Fitting a nanobody to the Wzt C-terminal domain

A surface built from β-strands poses a mixed chemical problem. Its backbone needs hydrogen-bond partners in precise positions, its nonpolar side chains favor burial, and its charged groups are costly to take out of water. Here that surface belongs to a Wzt C-terminal domain-containing protein from Baekduia soli, and the binder is a nanobody. All structures and binding effects are computed predictions, and they may be mistaken.

Target sequence: MTSDGRPATTLEQDRPFSVEFAFDVREPIPTLNLAVSVHNLRGIKVLDESWFDSAPPERGAPGSYVARMTLPAVLPAGSYSLSVWIGSAYETLVWEPDALGIRLEGAVEASDRVVHLRLPWEVRRTDARS

Starting nanobody: EVQLVESGGGLVQPGGSLRLSCAASGFTFSILGMAWFRQAPGKEREGVSGISTSDGRTYYADSVKGRFTISSDNAKNTVYLQMNSLRPEDTAVYYCARVFLLIVNGQIFGVEDYWGKGTLVTVSS

Predicted complex (target, then binder):
Amino acid sequence: MTSDGRPATTLEQDRPFSVEFAFDVREPIPTLNLAVSVHNLRGIKVLDESWFDSAPPERGAPGSYVARMTLPAVLPAGSYSLSVWIGSAYETLVWEPDALGIRLEGAVEASDRVVHLRLPWEVRRTDARS
Amino acid sequence: EVQLVESGGGLVQPGGSLRLSCAASGFTFSILGMAWFRQAPGKEREGVSGISTSDGRTYYADSVKGRFTISSDNAKNTVYLQMNSLRPEDTAVYYCARVFLLIVNGQIFGVEDYWGKGTLVTVSS
């Protein structure tokens, strides 16, 4: 629970996590799209992921839906806010800004970086025989 | 502008019935769930009943199961709460709210993002 009463959860920084939400479409919504965004404490949008790039060409038929997005472990430890958008090319249908506070716990803090990739390093001393 | 307007409250004797309505406007109604909450004087607001957009499931607080029924009319963008066998402890202001359900790693969070103004239900002799 955040200080303003918003729901909150704590997750491990070094593990992926899934975001799911459900909605019902009762009349066709051509160009239906979904987006999940994540902001850090400084208000920087660190992720903004849209279903559009992976969505089938025909979409938005009436029916009940469950959407799921899995985030890889690319964010530093710290506090984040998750927002959800559902809409079309012509209108916003659902906008849930700051729907959930997320605390990522781990060893690598988000002091001055936005992402944390565990890229491989190769380090070689140049004064040694190769 | 998104608006939720409750109606149907009033004074009723114990054992009586009322039907509350919640009319939604300013958005495509059928994309999210709706819920009823109530607040008696001096008490915290509590959930009464809800209806999920994802699968049509309904939910009821234990105190109202078997007596209250939630339903919807998509053509009118309206949700109803049929309240039967009313008791004095059901006296409260009843509010409807739009509800968004969010699931993160299997944990469920409810987000009530729009609230109506409420309608008063009084159950007394």

Numbering runs sequentially along each chain, without an antibody scheme. Substitutions are always in the binder, and the residues they touch are the target's. Each design is built on and compared with the reference, the best design so far, beginning with the starting nanobody.

Design 1. V111I lengthens a CDR3 side chain that rests on target A99. The substitution is predicted to be helpful. I111 only grazes P7, E96 and A99, but binder F100 gains contact with target V94, so the benefit may come from tighter packing nearby. This becomes the reference.

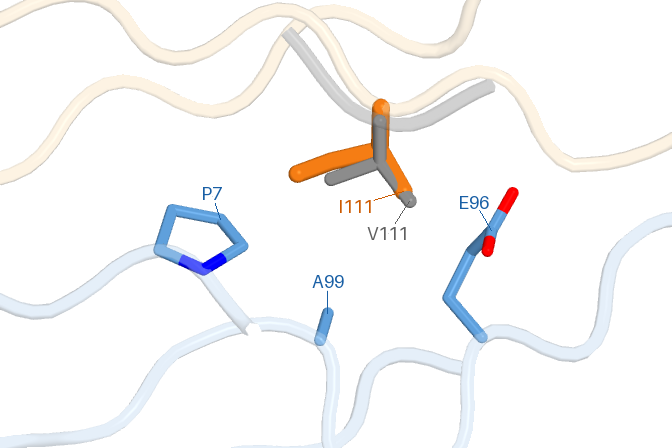
V111I near target P7, E96 and A99, with the old side chain gray, the new one orange and target residues blue. Dashes in these pictures mark polar contacts in a single prediction; a bond that most other predictions lack is treated as absent in the text.

Design 2. S30E+F100W+I103N alters CDR1's S30, which touches target R26, and two CDR3 residues: F100, against F21, V84, V94 and E96, and I103, whose backbone pairs with E20. By the model, this design is less likely to bind. E30 forms a salt bridge with R26 and N103 adds a hydrogen bond to E20, while W100 loses V94. The polar gains may not repay disturbed packing, and the reference stands.

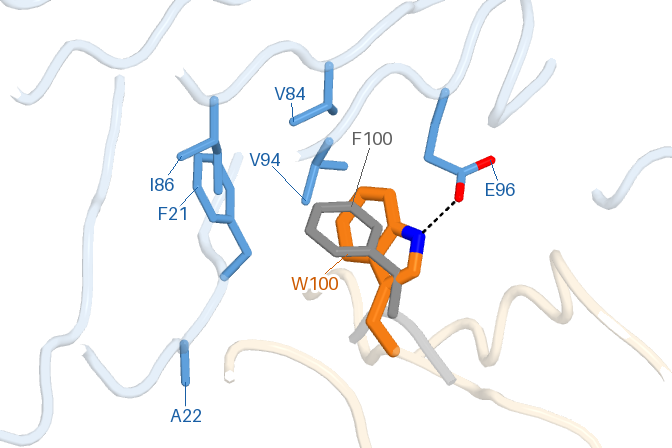
F100W among target F21, V84, V94 and E96.

Design 3. F29V+G33A changes CDR1, where F29 spreads over target F23, D24, V25, I29, I86 and L93, and G33 has no stable partner. The pair is predicted to be helpful. V29 takes a smaller, wholly nonpolar footprint on F23, L93 and V94, and A33 stays out of contact. Valine may fit better or alanine may stiffen the loop; both enter the reference.

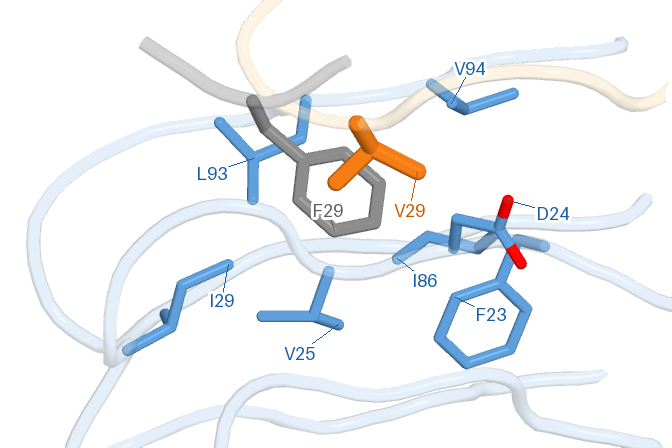
F29V beside target F23, L93 and V94.

Design 4. S52L replaces a CDR2 serine that makes no lasting target contact. It is predicted to be harmless, with no real gain. Leucine finds no partner either, which probably explains the indifference, and it is not retained.

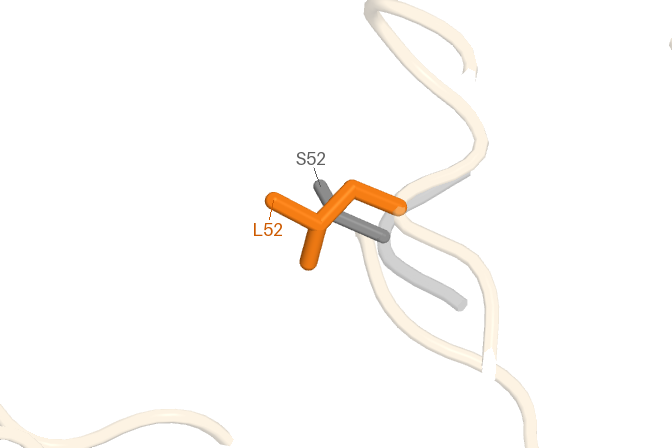
S52L, with no target residue close enough to draw.

Design 5. V29K puts a charge where valine meets target F23, L93 and V94. Binding becomes much less likely, by the model. K29 leaves the surface, the pose shifts, and binder F100 loses target V84 and E96. Burying lysine on this nonpolar patch is presumably too costly. V29 stays.

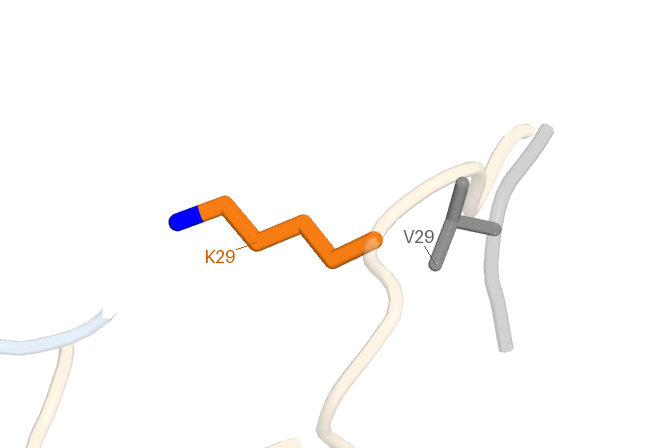
V29K, with the old binder laid onto the new pose and no target residue close enough to draw.

Design 6. V29L+R98N+L101I changes that same valine and two CDR3 residues: R98, which brushes target V94 and E96, and L101, which brushes E20, F21 and A22. The combination is predicted to be harmful and is dropped. L29 moves to V25, I86 and L93, N98 loses contact, and I101 behaves much like leucine. Altered packing or the loss of a positive charge near E96 could be responsible.

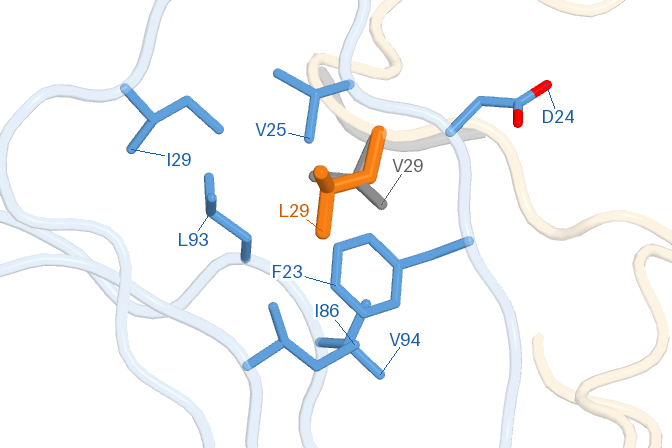
V29L near target F23, V25, I86, L93 and V94.

Design 7. N105L replaces a CDR3 asparagine that lies against target L11 and F17 and hydrogen-bonds to the backbone of S18. This single substitution is predicted to be very harmful. L105 keeps the packing but loses the bonds to S18, including the one between backbones. A polar side chain seems to secure the strand pairing here, and N105 remains.

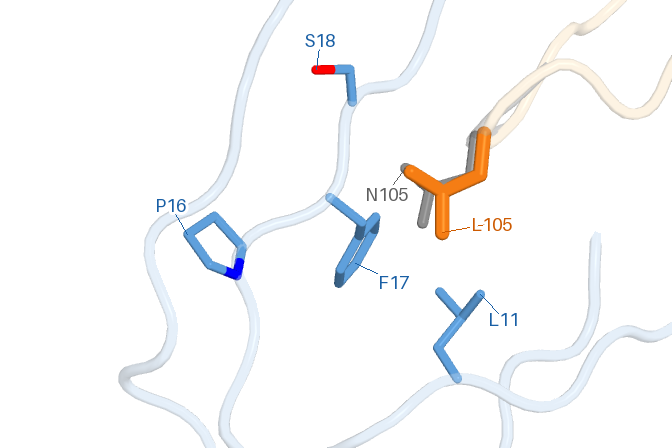
N105L beside target L11, F17 and S18.

Design 8. L32I+V104Y+F109K alters CDR1's L32, on target A22, F23 and D24, along with CDR3's V104, on target L100, and F109, on target T9 and L100. The model finds binding far less likely. With no reliable pose, new contacts cannot be read, though adding bulk and charge around a nonpolar contact is a plausible cause. None is kept.

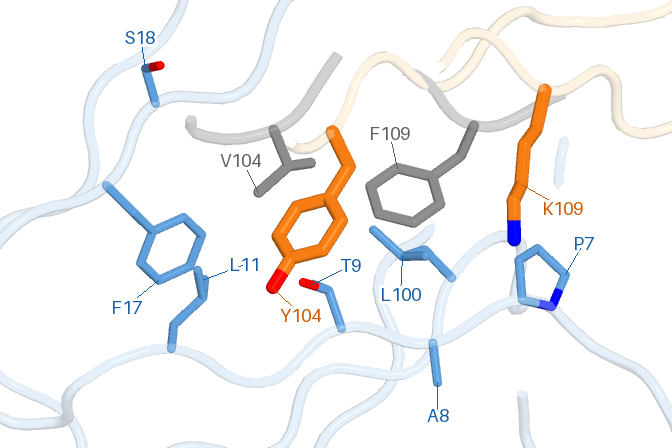
V104Y and F109K laid onto the earlier pose, near target T9, L11 and L100.

Design 9. N105E+Q107E makes two CDR3 amides acidic; N105 bonds to target S18 and Q107 to T9. The predicted effect is harmless, without improvement. Both glutamates preserve these hydrogen bonds, suggesting that polarity matters more here than the exact side chain. The reference is unchanged.

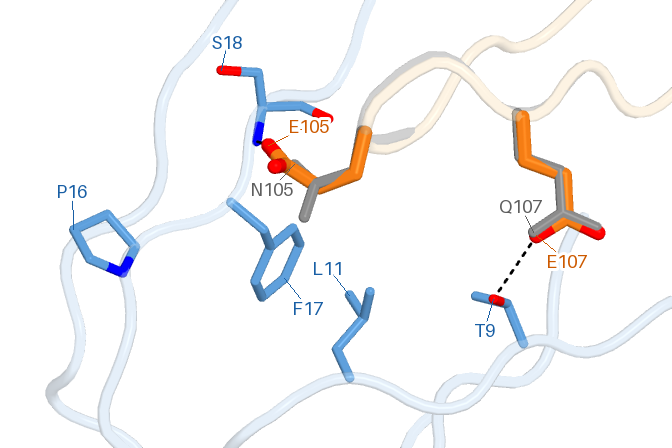
N105E and Q107E near target T9, L11, F17 and S18.

Design 10. F100L+Q107R+D113A changes the CDR3 ring on target F21, V84, V94 and E96, the glutamine bonded to T9, and an aspartate close to the like-charged E96. Together they are predicted to be strongly harmful. R107 still reaches T9 and A113 loses contact. The pose shifts, with L100 of the binder on target F23 and I86, and binder V29 off F23 and L93. Lost packing may outweigh any relief of repulsion, so the set is discarded.

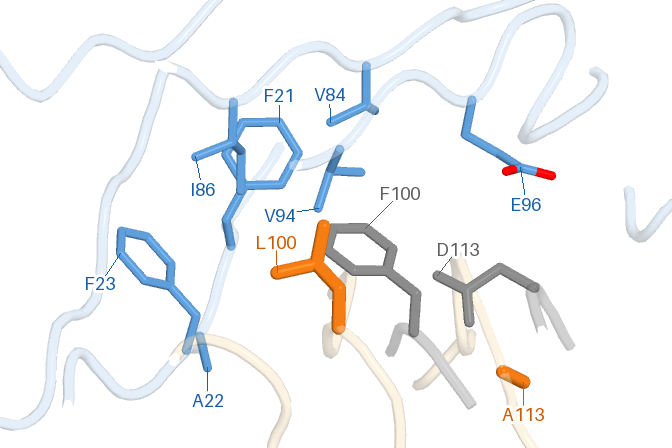
F100L and D113A near target F21, F23, V84, I86 and E96.

Design 11. L32Y+S52L+F100I spans all three loops. L32 lies on target A22, F23 and D24, S52 has no partner, and F100 covers F21, V84, V94 and E96. By the model, this design is much more likely to bind. In a shifted pose, Y32 hydrogen-bonds to R26 and pairs its backbone with D24, L52 meets A22, F23 and S64, and I100 meets F23, I86 and V94. Binder V29 leaves F23 and L93, while binder I31 gains F23 and V25. Since S52L alone changes little, its partners probably create the arrangement in which leucine is useful. All three join the reference.

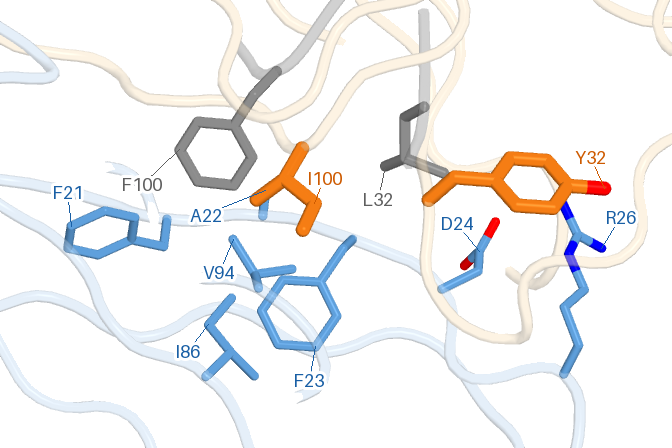
F100I and L32Y near target F23, D24, R26, I86 and V94.

Design 12. L52R+I103P+E112N replaces the leucine on target A22, F23 and S64, the isoleucine paired with E20, and a CDR3 glutamate near V94 and E96. The prediction is severely harmful, and no dependable pose emerges. Proline lacks the backbone NH used in strand pairing, and arginine suits leucine's site poorly; either could be the cause. The reference holds.

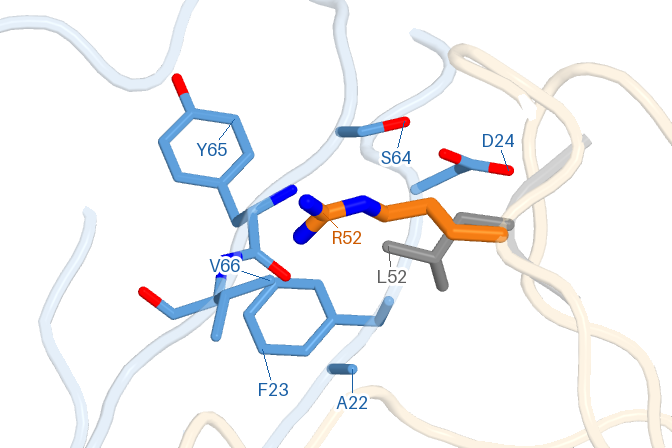
L52R laid onto the earlier pose, near target A22, F23 and S64.

Design 13. Y32R+L52K+I103Q changes the tyrosine at target D24 and R26, the leucine on A22, F23 and S64, and the isoleucine at E20. This design is far less likely to bind, by the model. R32 gains a salt bridge with D24 and Q103 keeps the backbone pairing, but K52 loses contact and the pose moves. The salt bridge apparently cannot replace the lost packing, and nothing is carried forward.

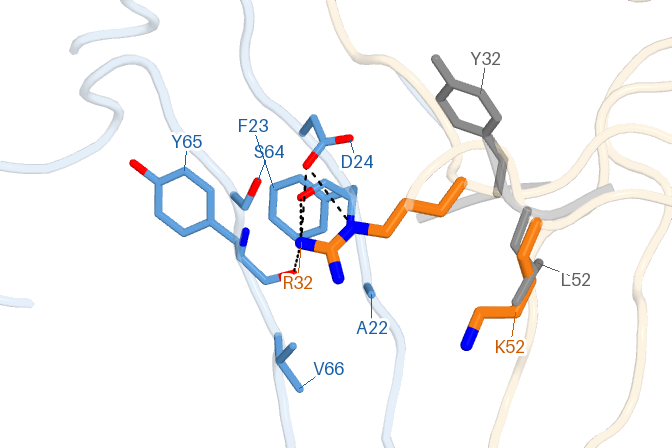
Y32R and L52K near target A22, F23, D24 and Y65, with the old binder laid onto the new pose.

Design 14. L52R+Q107E alters the leucine on target A22, F23 and S64 and the glutamine bonded to T9. The pair is predicted to be very harmful and is rejected. E107 keeps its bond, whereas R52 finds no partner, and the shifted pose pulls binder I31 off target V25 and L93. Because Q107E is tolerated in design 9, arginine is the likelier cause.

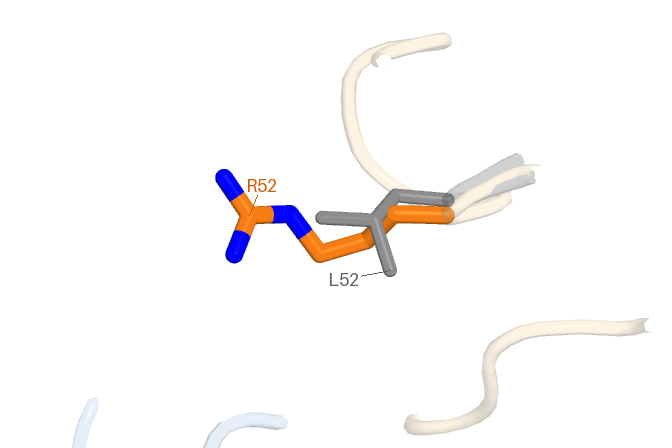
L52R, with the old binder laid onto the new pose and no target residue close enough to draw.

Design 15. L52M offers target A22, F23 and S64 an unbranched nonpolar side chain in place of leucine. Binding is much less likely, by the model. M52 touches the same residues, although binder Y59 loses its packing on target E20. The contacts hardly explain so large an effect; leucine's shape may matter, and it stays.

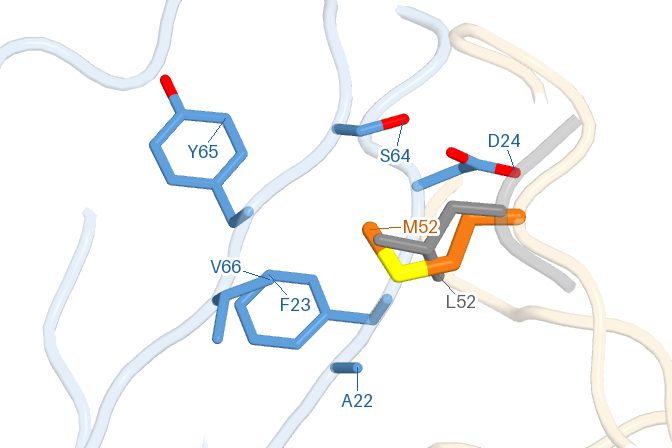
L52M against target A22, F23 and S64.

Design 16. Y32I+A33T+L52I changes the tyrosine at target D24 and R26, an alanine that grazes A22 and F23, and the leucine on A22, F23 and S64. The set is predicted to be highly harmful. I32 keeps the D24 backbone bond but loses R26, T33 remains marginal, and I52 loses F23. Binder T53 and D55 also lose bonds to target R26 and S64, suggesting that CDR2 sits less well. The reference is retained.

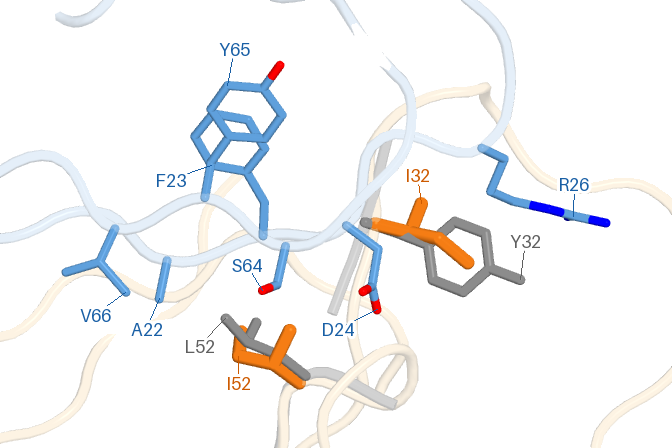
L52I and Y32I near target A22, F23, D24, R26 and S64.

The best design overall is design 11, which carries F29V+L32Y+G33A+S52L+F100I+V111I and is predicted to be far more likely to bind than the start, with a confidently modelled interface.

Final nanobody: EVQLVESGGGLVQPGGSLRLSCAASGFTVSIYAMAWFRQAPGKEREGVSGILTSDGRTYYADSVKGRFTISSDNAKNTVYLQMNSLRPEDTAVYYCARVILLIVNGQIFGIEDYWGKGTLVTVSS

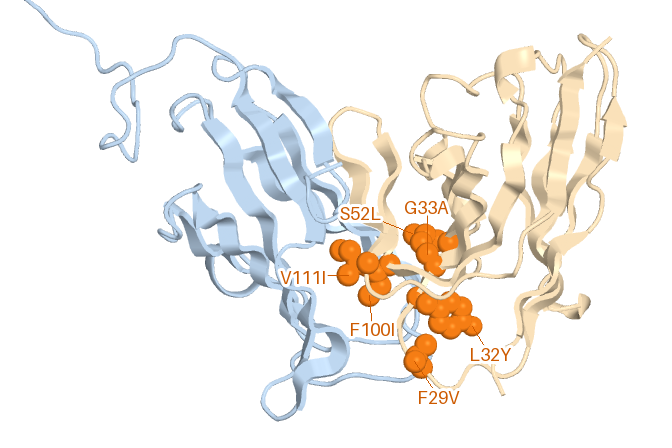
The final complex, with the target pale blue, the binder pale orange and side chains that differ from the start as orange spheres.

The predictions favor backbone pairing along the target's E20 to R26 stretch, supplied by binder I103, L101, Y32 and S30, with nonpolar packing beside it. Binder I31 and I100 cover the target patch around F23 and I86, while L102, V104, F109 and I111 cover the region around target F21 and L100. At binder position 52, leucine is preferred even to methionine. Tyrosine at 32 and the small polar residues at 53 to 55 suit target D24, R26 and S64. Polar side chains are favored at 107 and at 105, although the evidence for 105 comes from the earlier pose. The predictions argue against positive charge at 29 or 52, against removing backbone hydrogen bonds, and against giving up packing for a salt bridge.